Mutating a minibinder against a DUF4440 domain-containing protein

The target is a DUF4440 domain-containing protein from Alphaproteobacteria.

Target sequence: MTKTLTPRQIVDQAYEALLKNGDVDGFLAHFDENSVLVEAPSLPYGGTFKGRDTIKAAIGGVFQYYSALTLTTEAITEGDGWVIAYGTFSATTARTGKTVTMPLAEVWKFNGDKVALLHPVYSDTKAVIDALA

Starting minibinder sequence: SAKEYEFRFSKDPVKEIAKELGIEVKETKSGNPKITYPEDDPKFEELVKRLQALVIEALDAGDPDFFVIYEEVDN

In silico complex, binder last:
């Protein structure tokens, strides 16, 4: 009997693993050596990261800037191997204690049941930079 | 009034430092530490301060594996 998860189901499970259960390895369950994470290049944790282990380290690098961080989803759409989760990013910075809240879209692209791309798109990277300063 | 916070990462350091400070820690079904405290509780502020100092130390050393995220939970 074969279990086959759709891209949408993989994204739902990834968010539950990371955001509810604190399980980074569960978040990365469908990432492989070809997966790419793109973080906004103007941020101190910005860049392009390839491969599951490199992406895991990059996620840790993001979280180290914050003491509180939530992503709530308001809508998720899918089609043609893409999943786009639109919601609200809200975080408190670790060094300055400032709070920043903004719309954020996370863009997922799949190759079959593997993640090809994860790309968080911030509505206002300047606000993030200013909160982190 | 008292608020409740859930820590989703670095669970053992959270529990160890809370024990040192005399803070009662409960756990979620997922094993995440939960701590109830009044706003401005000096023990909770010290816990957070110590955890963030360790996070900043790890960040400065280039070690991405230690980070602490906590959130207020609704009851």
């Amino acid at each position: 009997m074969t279990k086959t998860l759709t891209p949408r189901q993989i994204v739902d499970q990834a968010y539950e693993a990371l955001l509810k259960n604190g399980d980074v390895d569960g978040f990365l369950a469908h990432f492989d050596e070809n997966s790419v994470l793109v973080e906004a290049p103007s941020l101190p944790y910005g860049g392009t990261f390839k491969g599951r282990d490199t992406i895991k380290a990059a996620i840790g690098g993001v979280f180290q800037y914050y003491s509180a961080l939530t992503l709530t989803t308001e809508a998720i759409t899918e089609g043609d191997g893409w999943v786009i989760a639109y919601g609200t990013f809200s975080a408190t910075t670790a060094r300055t204690g400032k709070t920043v809240t903004m719309p954020l879209a996370e863009v997922w692209k799949f190759n079959g049941d593997k993640v090809a791309l994860l790309h968080p798109v911030y509505s206002d990277t300047k606000a993030v930079i200013d909160a982190l300063a | 009034s008292a608020k409740e916070y859930e820590f989703r990462f670095s669970k053992d350091p959270v529990k160890e430092i809370a024990k040192e400070l005399g803070i009662e820690v409960k756990e979620t079904k997922s094993g995440n530490p939960k701590i109830t405290y009044p706003e401005d509780d000096p023990k909770f502020e010290e816990l957070v301060k110590r955890l963030q100092a360790l996070v900043i130390e790890a960040l400065d050393a280039g070690d991405p594996d230690f980070f602490v995220i906590y959130e207020e939970v609704d009851n």

Every structure and effect described here is a computed prediction rather than a measurement.

The first mutant combines R8->K, in the binder's first strand, with A58->S, in its second helix, and predicted binding shows a loss relative to the starting design. Lysine keeps arginine's positive charge, while serine adds a hydroxyl to alanine. Neither protein docks reliably, so contacts cannot explain the loss. The starting design remains the template, the best design so far and the one that receives each new mutation.

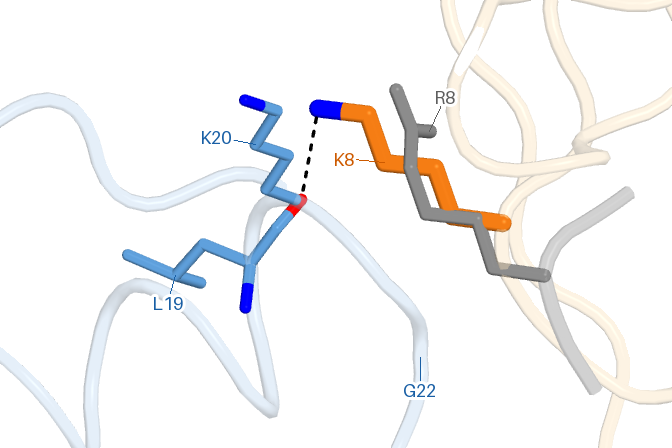
R8->K near target L19, K20 and G22, with the old side chain in gray, the new one in orange and target residues in blue. In every panel, a dashed line is a polar contact in that particular model; a bond that most other predictions lack is treated as absent in the text.

Following F9->M, the modelled complex is less stable than the template's. This loop position exchanges a flat aromatic ring for a flexible hydrophobic chain. The ring may offer something that greasiness alone does not, but both placements are too uncertain to show it, and F9 stays.

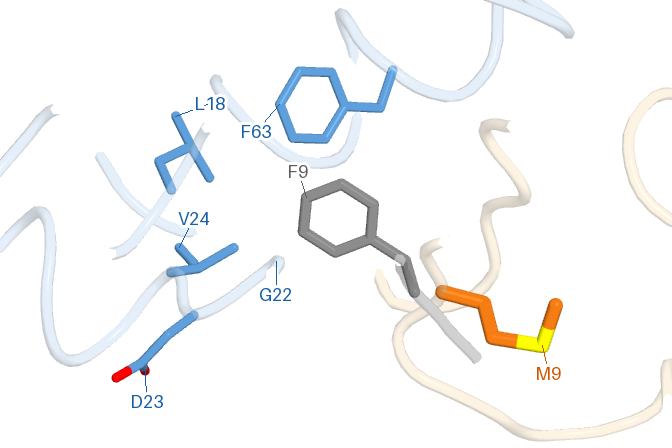
F9->M with target L18, G22, D23, V24 and F63.

The I56->T mutant is predicted to bind about as well as the template. Threonine keeps isoleucine's branching near the backbone but puts a smaller, more polar side chain on the second helix. The binder still has no well-defined place on the target, and the mutation is not kept.

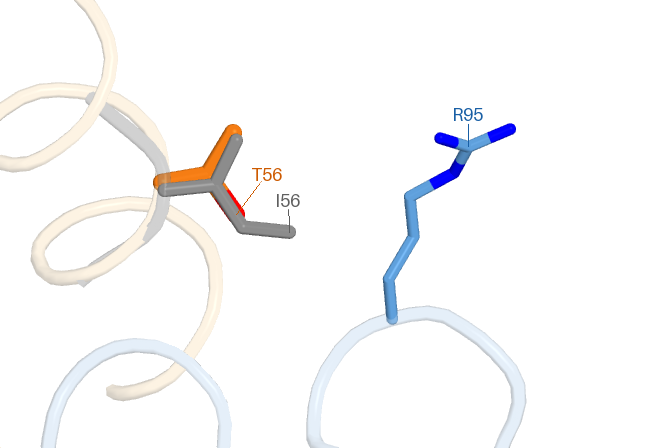
I56->T beside target R95.

For R8->A with P64->D, the computed result is a loss in binding. The first removes a long, charged side chain from the first strand, and the second turns a rigid loop proline into an acid. With docking unresolved before and after, neither can be singled out, and both are dropped.

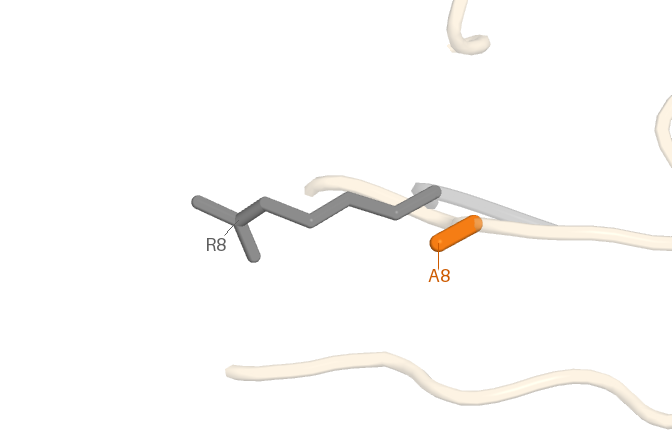
R8->A, with the old binder laid onto the new pose and no target residue near enough to draw.

After L59->S and D60->M, the complex is predicted to be less stable. These neighbors on the second helix trade character, the first becoming polar and the second hydrophobic. No dependable interface emerges to explain the effect, and the template is unchanged.

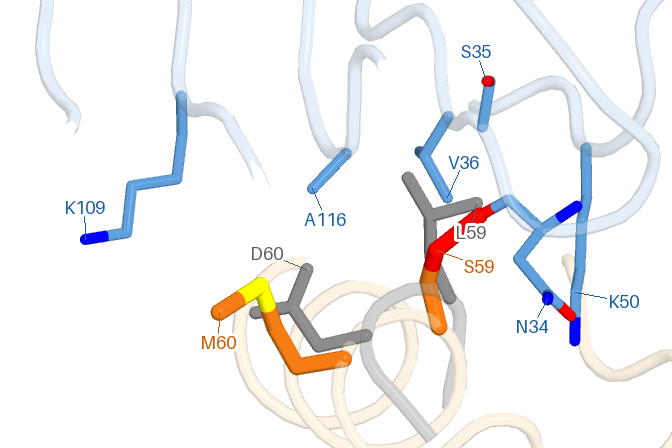
L59->S and D60->M, with the old binder laid onto the new pose, near target N34, S35, V36, K50, K109 and A116.

The single mutant A58->S is expected to bind less avidly than the template. Serine is therefore unfavorable even without R8->K, perhaps because it supports a helix less well than alanine does. The pose is again too uncertain to supply a reason, and A58 stays.

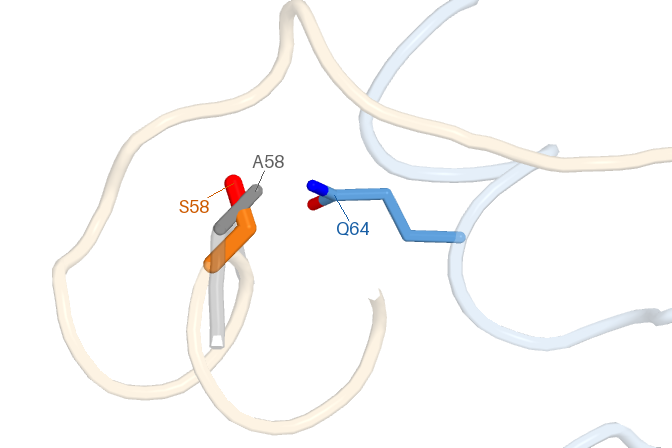
A58->S beside target Q64.

With D65->N, predicted binding shows a gain over the template. Replacing this loop aspartate with its amide removes a negative charge while keeping nearly the same shape, and the binder now takes up a well-defined position. N65 only grazes target Q64, too little to explain the gain, so the benefit may come from the lost charge or from the loop's conformation. This mutant becomes the template.

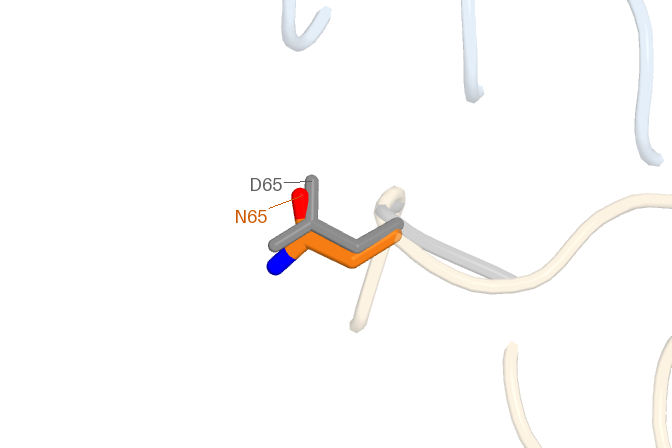
D65->N, with no target residue near enough to draw.

Following E57->K, the modelled complex is less stable. This charge reversal lies on the second helix, where neither side chain makes lasting contact with the target. Elsewhere, binder I69 loses its packing against target L69, which suggests an indirect effect on how the binder sits. E57 is retained.

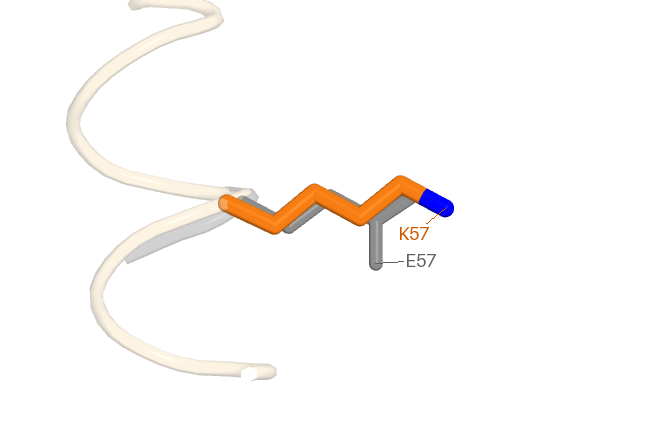
E57->K, with no target residue within drawing range.

The I56->L mutant is predicted to bind more avidly than the template. From the second helix, isoleucine rests against target R95, whereas leucine reaches both R95 and A94 in the same target loop. Leucine branches farther from the backbone, which plausibly lets it cover more of this surface, and it also suits helices well. L56 is carried forward.

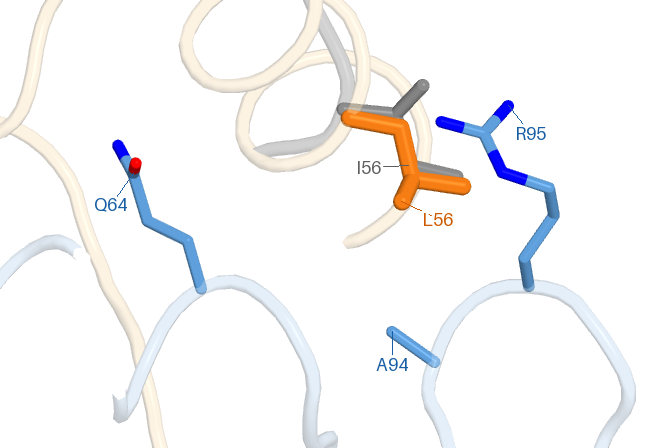
I56->L with target Q64, A94 and R95.

For I69->Q, the computed result is a large loss in binding. In the template, this isoleucine on the binder's fourth strand lies against target F63, Y66, S67 and A68. With glutamine, the binder can no longer be placed with confidence. This template seems to depend on the hydrophobic packing, and the mutation is set aside.

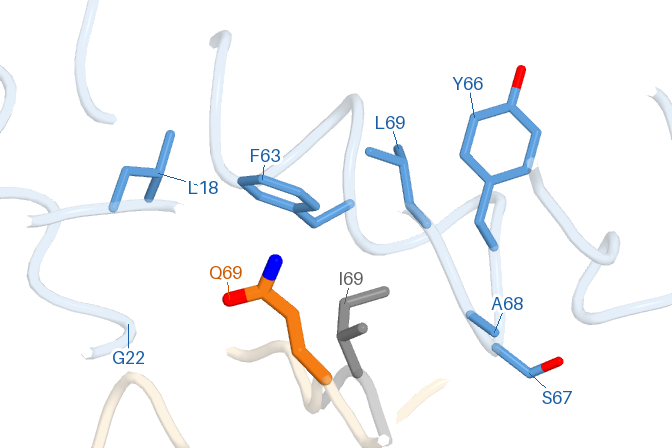
I69->Q with target L18, G22, F63, Y66, S67, A68 and L69.

Following V55->F and L56->Q, the complex is predicted to be far less stable. These second-helix positions had supplied packing, V55 against target Q64 and L56 against target A94 and R95, and the mutant has no settled pose. A bulky ring may crowd the first site, or a polar amide may fit the second poorly. The pair cannot separate these possibilities, and neither mutation is kept.

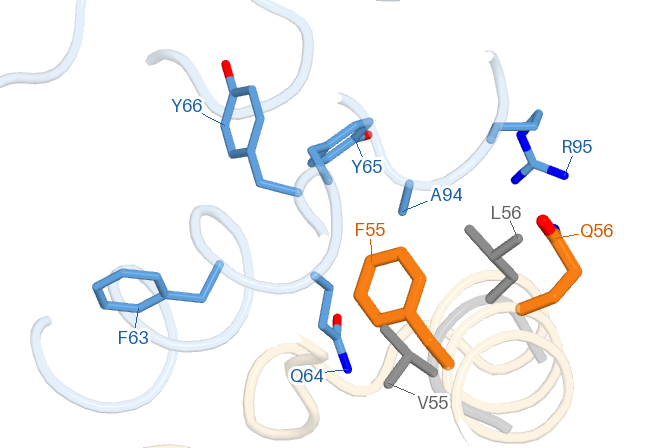
V55->F and L56->Q laid onto the template's pose, with target F63, Q64, Y65, Y66, A94 and R95.

The mutant carrying F9->W and F67->L is expected to bind far less avidly than the template. These two loop phenylalanines share a largely nonpolar patch: F9 meets target L18, G22, V24 and F63, while F67 meets target V24, G60, F63 and Q64. Enlarging one ring and removing the other leaves the docking uncertain. The patch may demand a close fit, though either mutation could be responsible. Both phenylalanines stay.

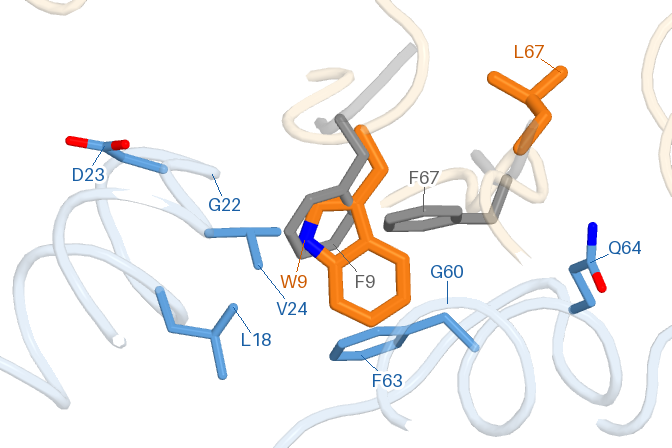
F9->W and F67->L laid onto the template's pose, with target L18, G22, D23, V24, G60, F63 and Q64.

With R8->Y, predicted binding falls far below that of the template. The first-strand arginine hydrogen bonds to the backbone of target L19 and L69 and packs against target L19 and G22. Tyrosine lacks its reach and its multiple hydrogen-bond donors, and the mutant loses its defined placement. The arginine appears to anchor this template, which remains unchanged.

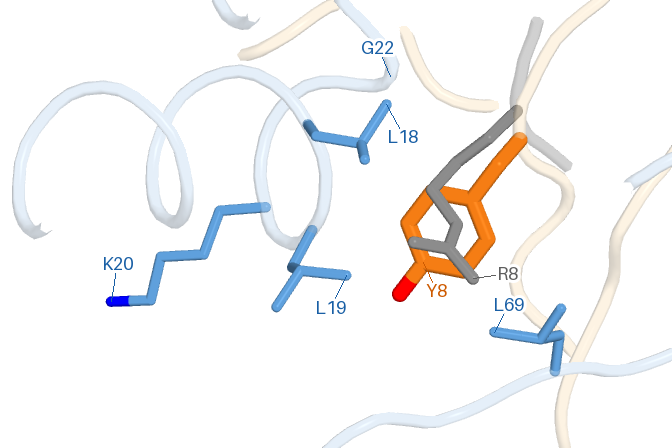
R8->Y with target L18, L19, K20, G22 and L69.

After E71->D, the modelled complex is much less stable. The glutamate, on the fourth strand, only brushes target L69 and T70, yet shortening it by one methylene makes the docking unreliable. Such light contact does not account for so large an effect. Aspartate is generally less suited to strands, which might contribute. E71 stays.

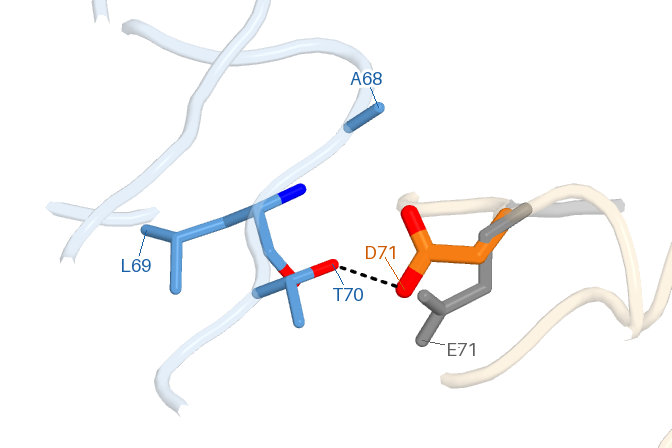
E71->D with target A68, L69 and T70.

The mutant combining R8->Y with V55->Q is predicted to bind more avidly than the template. Y8 keeps only the packing on target G22, giving up arginine's hydrogen bonds, and binder N32 loses a hydrogen bond to the backbone of target K20. On the second helix, however, valine merely packed against target Q64, whereas glutamine keeps that contact and hydrogen bonds to the backbone of target F63, Q64 and Y66.

Since R8->Y alone was strongly unfavorable on the same template, V55->Q makes the difference between the two mutants. Its amide probably supplies a replacement anchor where the target's helix ends and backbone groups are exposed. Whether tyrosine helps alongside it is unknown, because V55->Q is not tested alone. Both mutations enter the template.

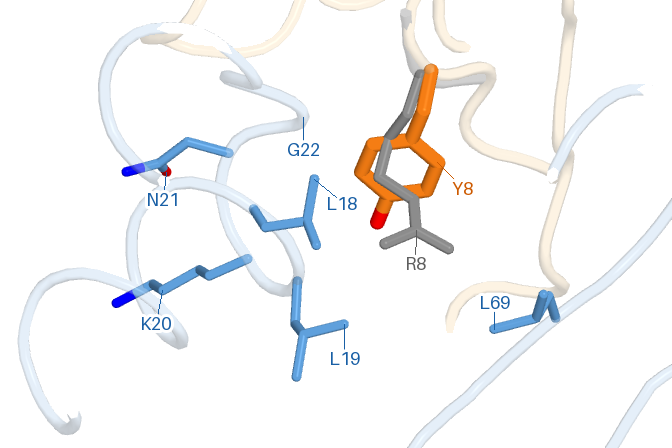
R8->Y with target L18, L19, K20, N21, G22 and L69.

For F9->Y, the computed result is a large loss in binding. The only addition is a hydroxyl on the ring that sits against target L18, G22, V24 and F63, yet the pose becomes uncertain. This nonpolar site probably offers neither room nor a partner for a polar tip. Together with the earlier methionine result, this points to a preference for phenylalanine itself, and F9 is kept.

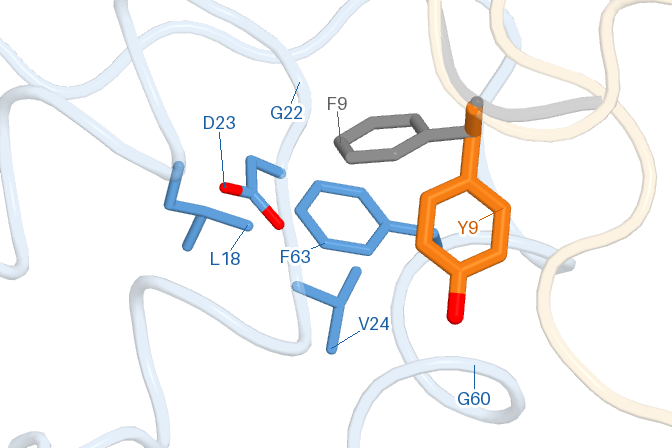
F9->Y laid onto the template's pose, with target L18, G22, D23, V24, G60 and F63.

Following F67->S, the complex is predicted to be far less stable. A small polar side chain replaces the loop ring that covered target V24, G60, F63 and Q64, and no reliable binding mode remains. Glycine has no side chain, so target G60 likely leaves a flat surface that a ring can cover and serine cannot. The template keeps F67.

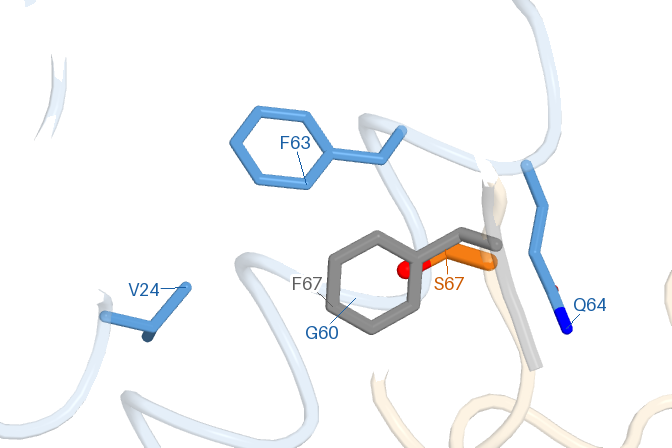
F67->S with target V24, G60, F63 and Q64.

The mutant with F9->L and I69->N is expected to bind much less avidly than the template. Leucine removes the ring facing target L18, G22, V24 and F63, while asparagine puts a short polar group where isoleucine met target F63, Y66, S67 and A68. The binder's position becomes undefined. Both mutations alter the packing around target F63, so the loss cannot be assigned to either, and both are discarded.

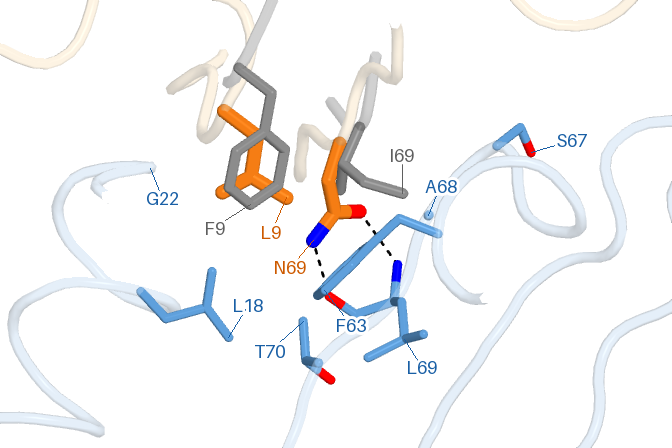
F9->L and I69->N with target L18, G22, F63, S67, A68, L69 and T70.

With Y37->K and I69->Q, predicted binding shows a gain over the template. Position 37, in the third strand, has no persistent target contact as either residue. Binder Q69 keeps isoleucine's packing on target F63 and A68, and in place of the packing on target Y66 and S67 it hydrogen bonds to the backbone of target Y66, A68 and L69. Elsewhere, binder Y8 gains contact with target N21, binder F67 loses contact with target Q64, and a backbone hydrogen bond between binder Y70 and target S67 disappears.

I69->Q was strongly unfavorable earlier, but it now sits alongside Y8, Q55 and K37. Those changes may position its amide to reach the target backbone, although this mutant does not separate the contributions of K37 and Q69. A mutation rejected on one template can thus be part of a gain on another. Both mutations are kept.

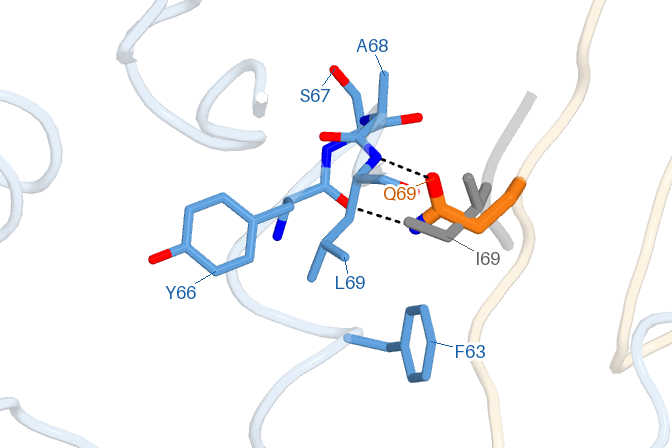
I69->Q with target F63, Y66, S67, A68 and L69.

This mutant is the best design overall. It carries R8->Y, Y37->K, V55->Q, I56->L, D65->N and I69->Q, has a confidently modelled interface, and is predicted to bind far better than the starting design.

Final sequence: SAKEYEFYFSKDPVKEIAKELGIEVKETKSGNPKITKPEDDPKFEELVKRLQALQLEALDAGDPNFFVQYEEVDN

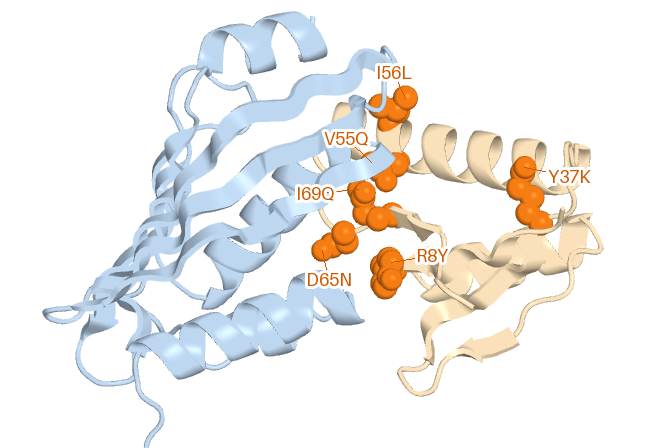
The final complex, with the target in pale blue, the binder in pale orange and the side chains that differ from the start as orange spheres.

Against this target, the predictions favor a hydrophobic center flanked by hydrogen bonds to the target's backbone. The center is phenylalanine at binder positions 9 and 67, covering target L18, G22, V24, G60 and F63. Around it, glutamines at binder positions 55 and 69 suit the exposed backbone between target F63 and L69, with Q69 favored only in the company of the other late mutations. Leucine at binder position 56 is preferred for packing on target A94 and R95, and asparagine is preferred over aspartate at binder position 65.

Further contacts complete the modelled interface, though their individual value is untested. Binder Y8 rests on target N21 and G22, and binder N32 bonds to the backbone of target N21. Binder L59 packs on target Q64 and Y65, binder P64 lies against target A57, and binder D60 forms a salt bridge with target R95. The backbone of binder D63 and F66 hydrogen bonds to target Q64.

The predictions argue against replacing either central phenylalanine, even with tyrosine at position 9, and against giving up the hydrogen bonds of binder R8 without another anchor. They also disfavor the binder mutations E57->K, A58->S and E71->D, a reminder that positions with little or no evident target contact can still matter.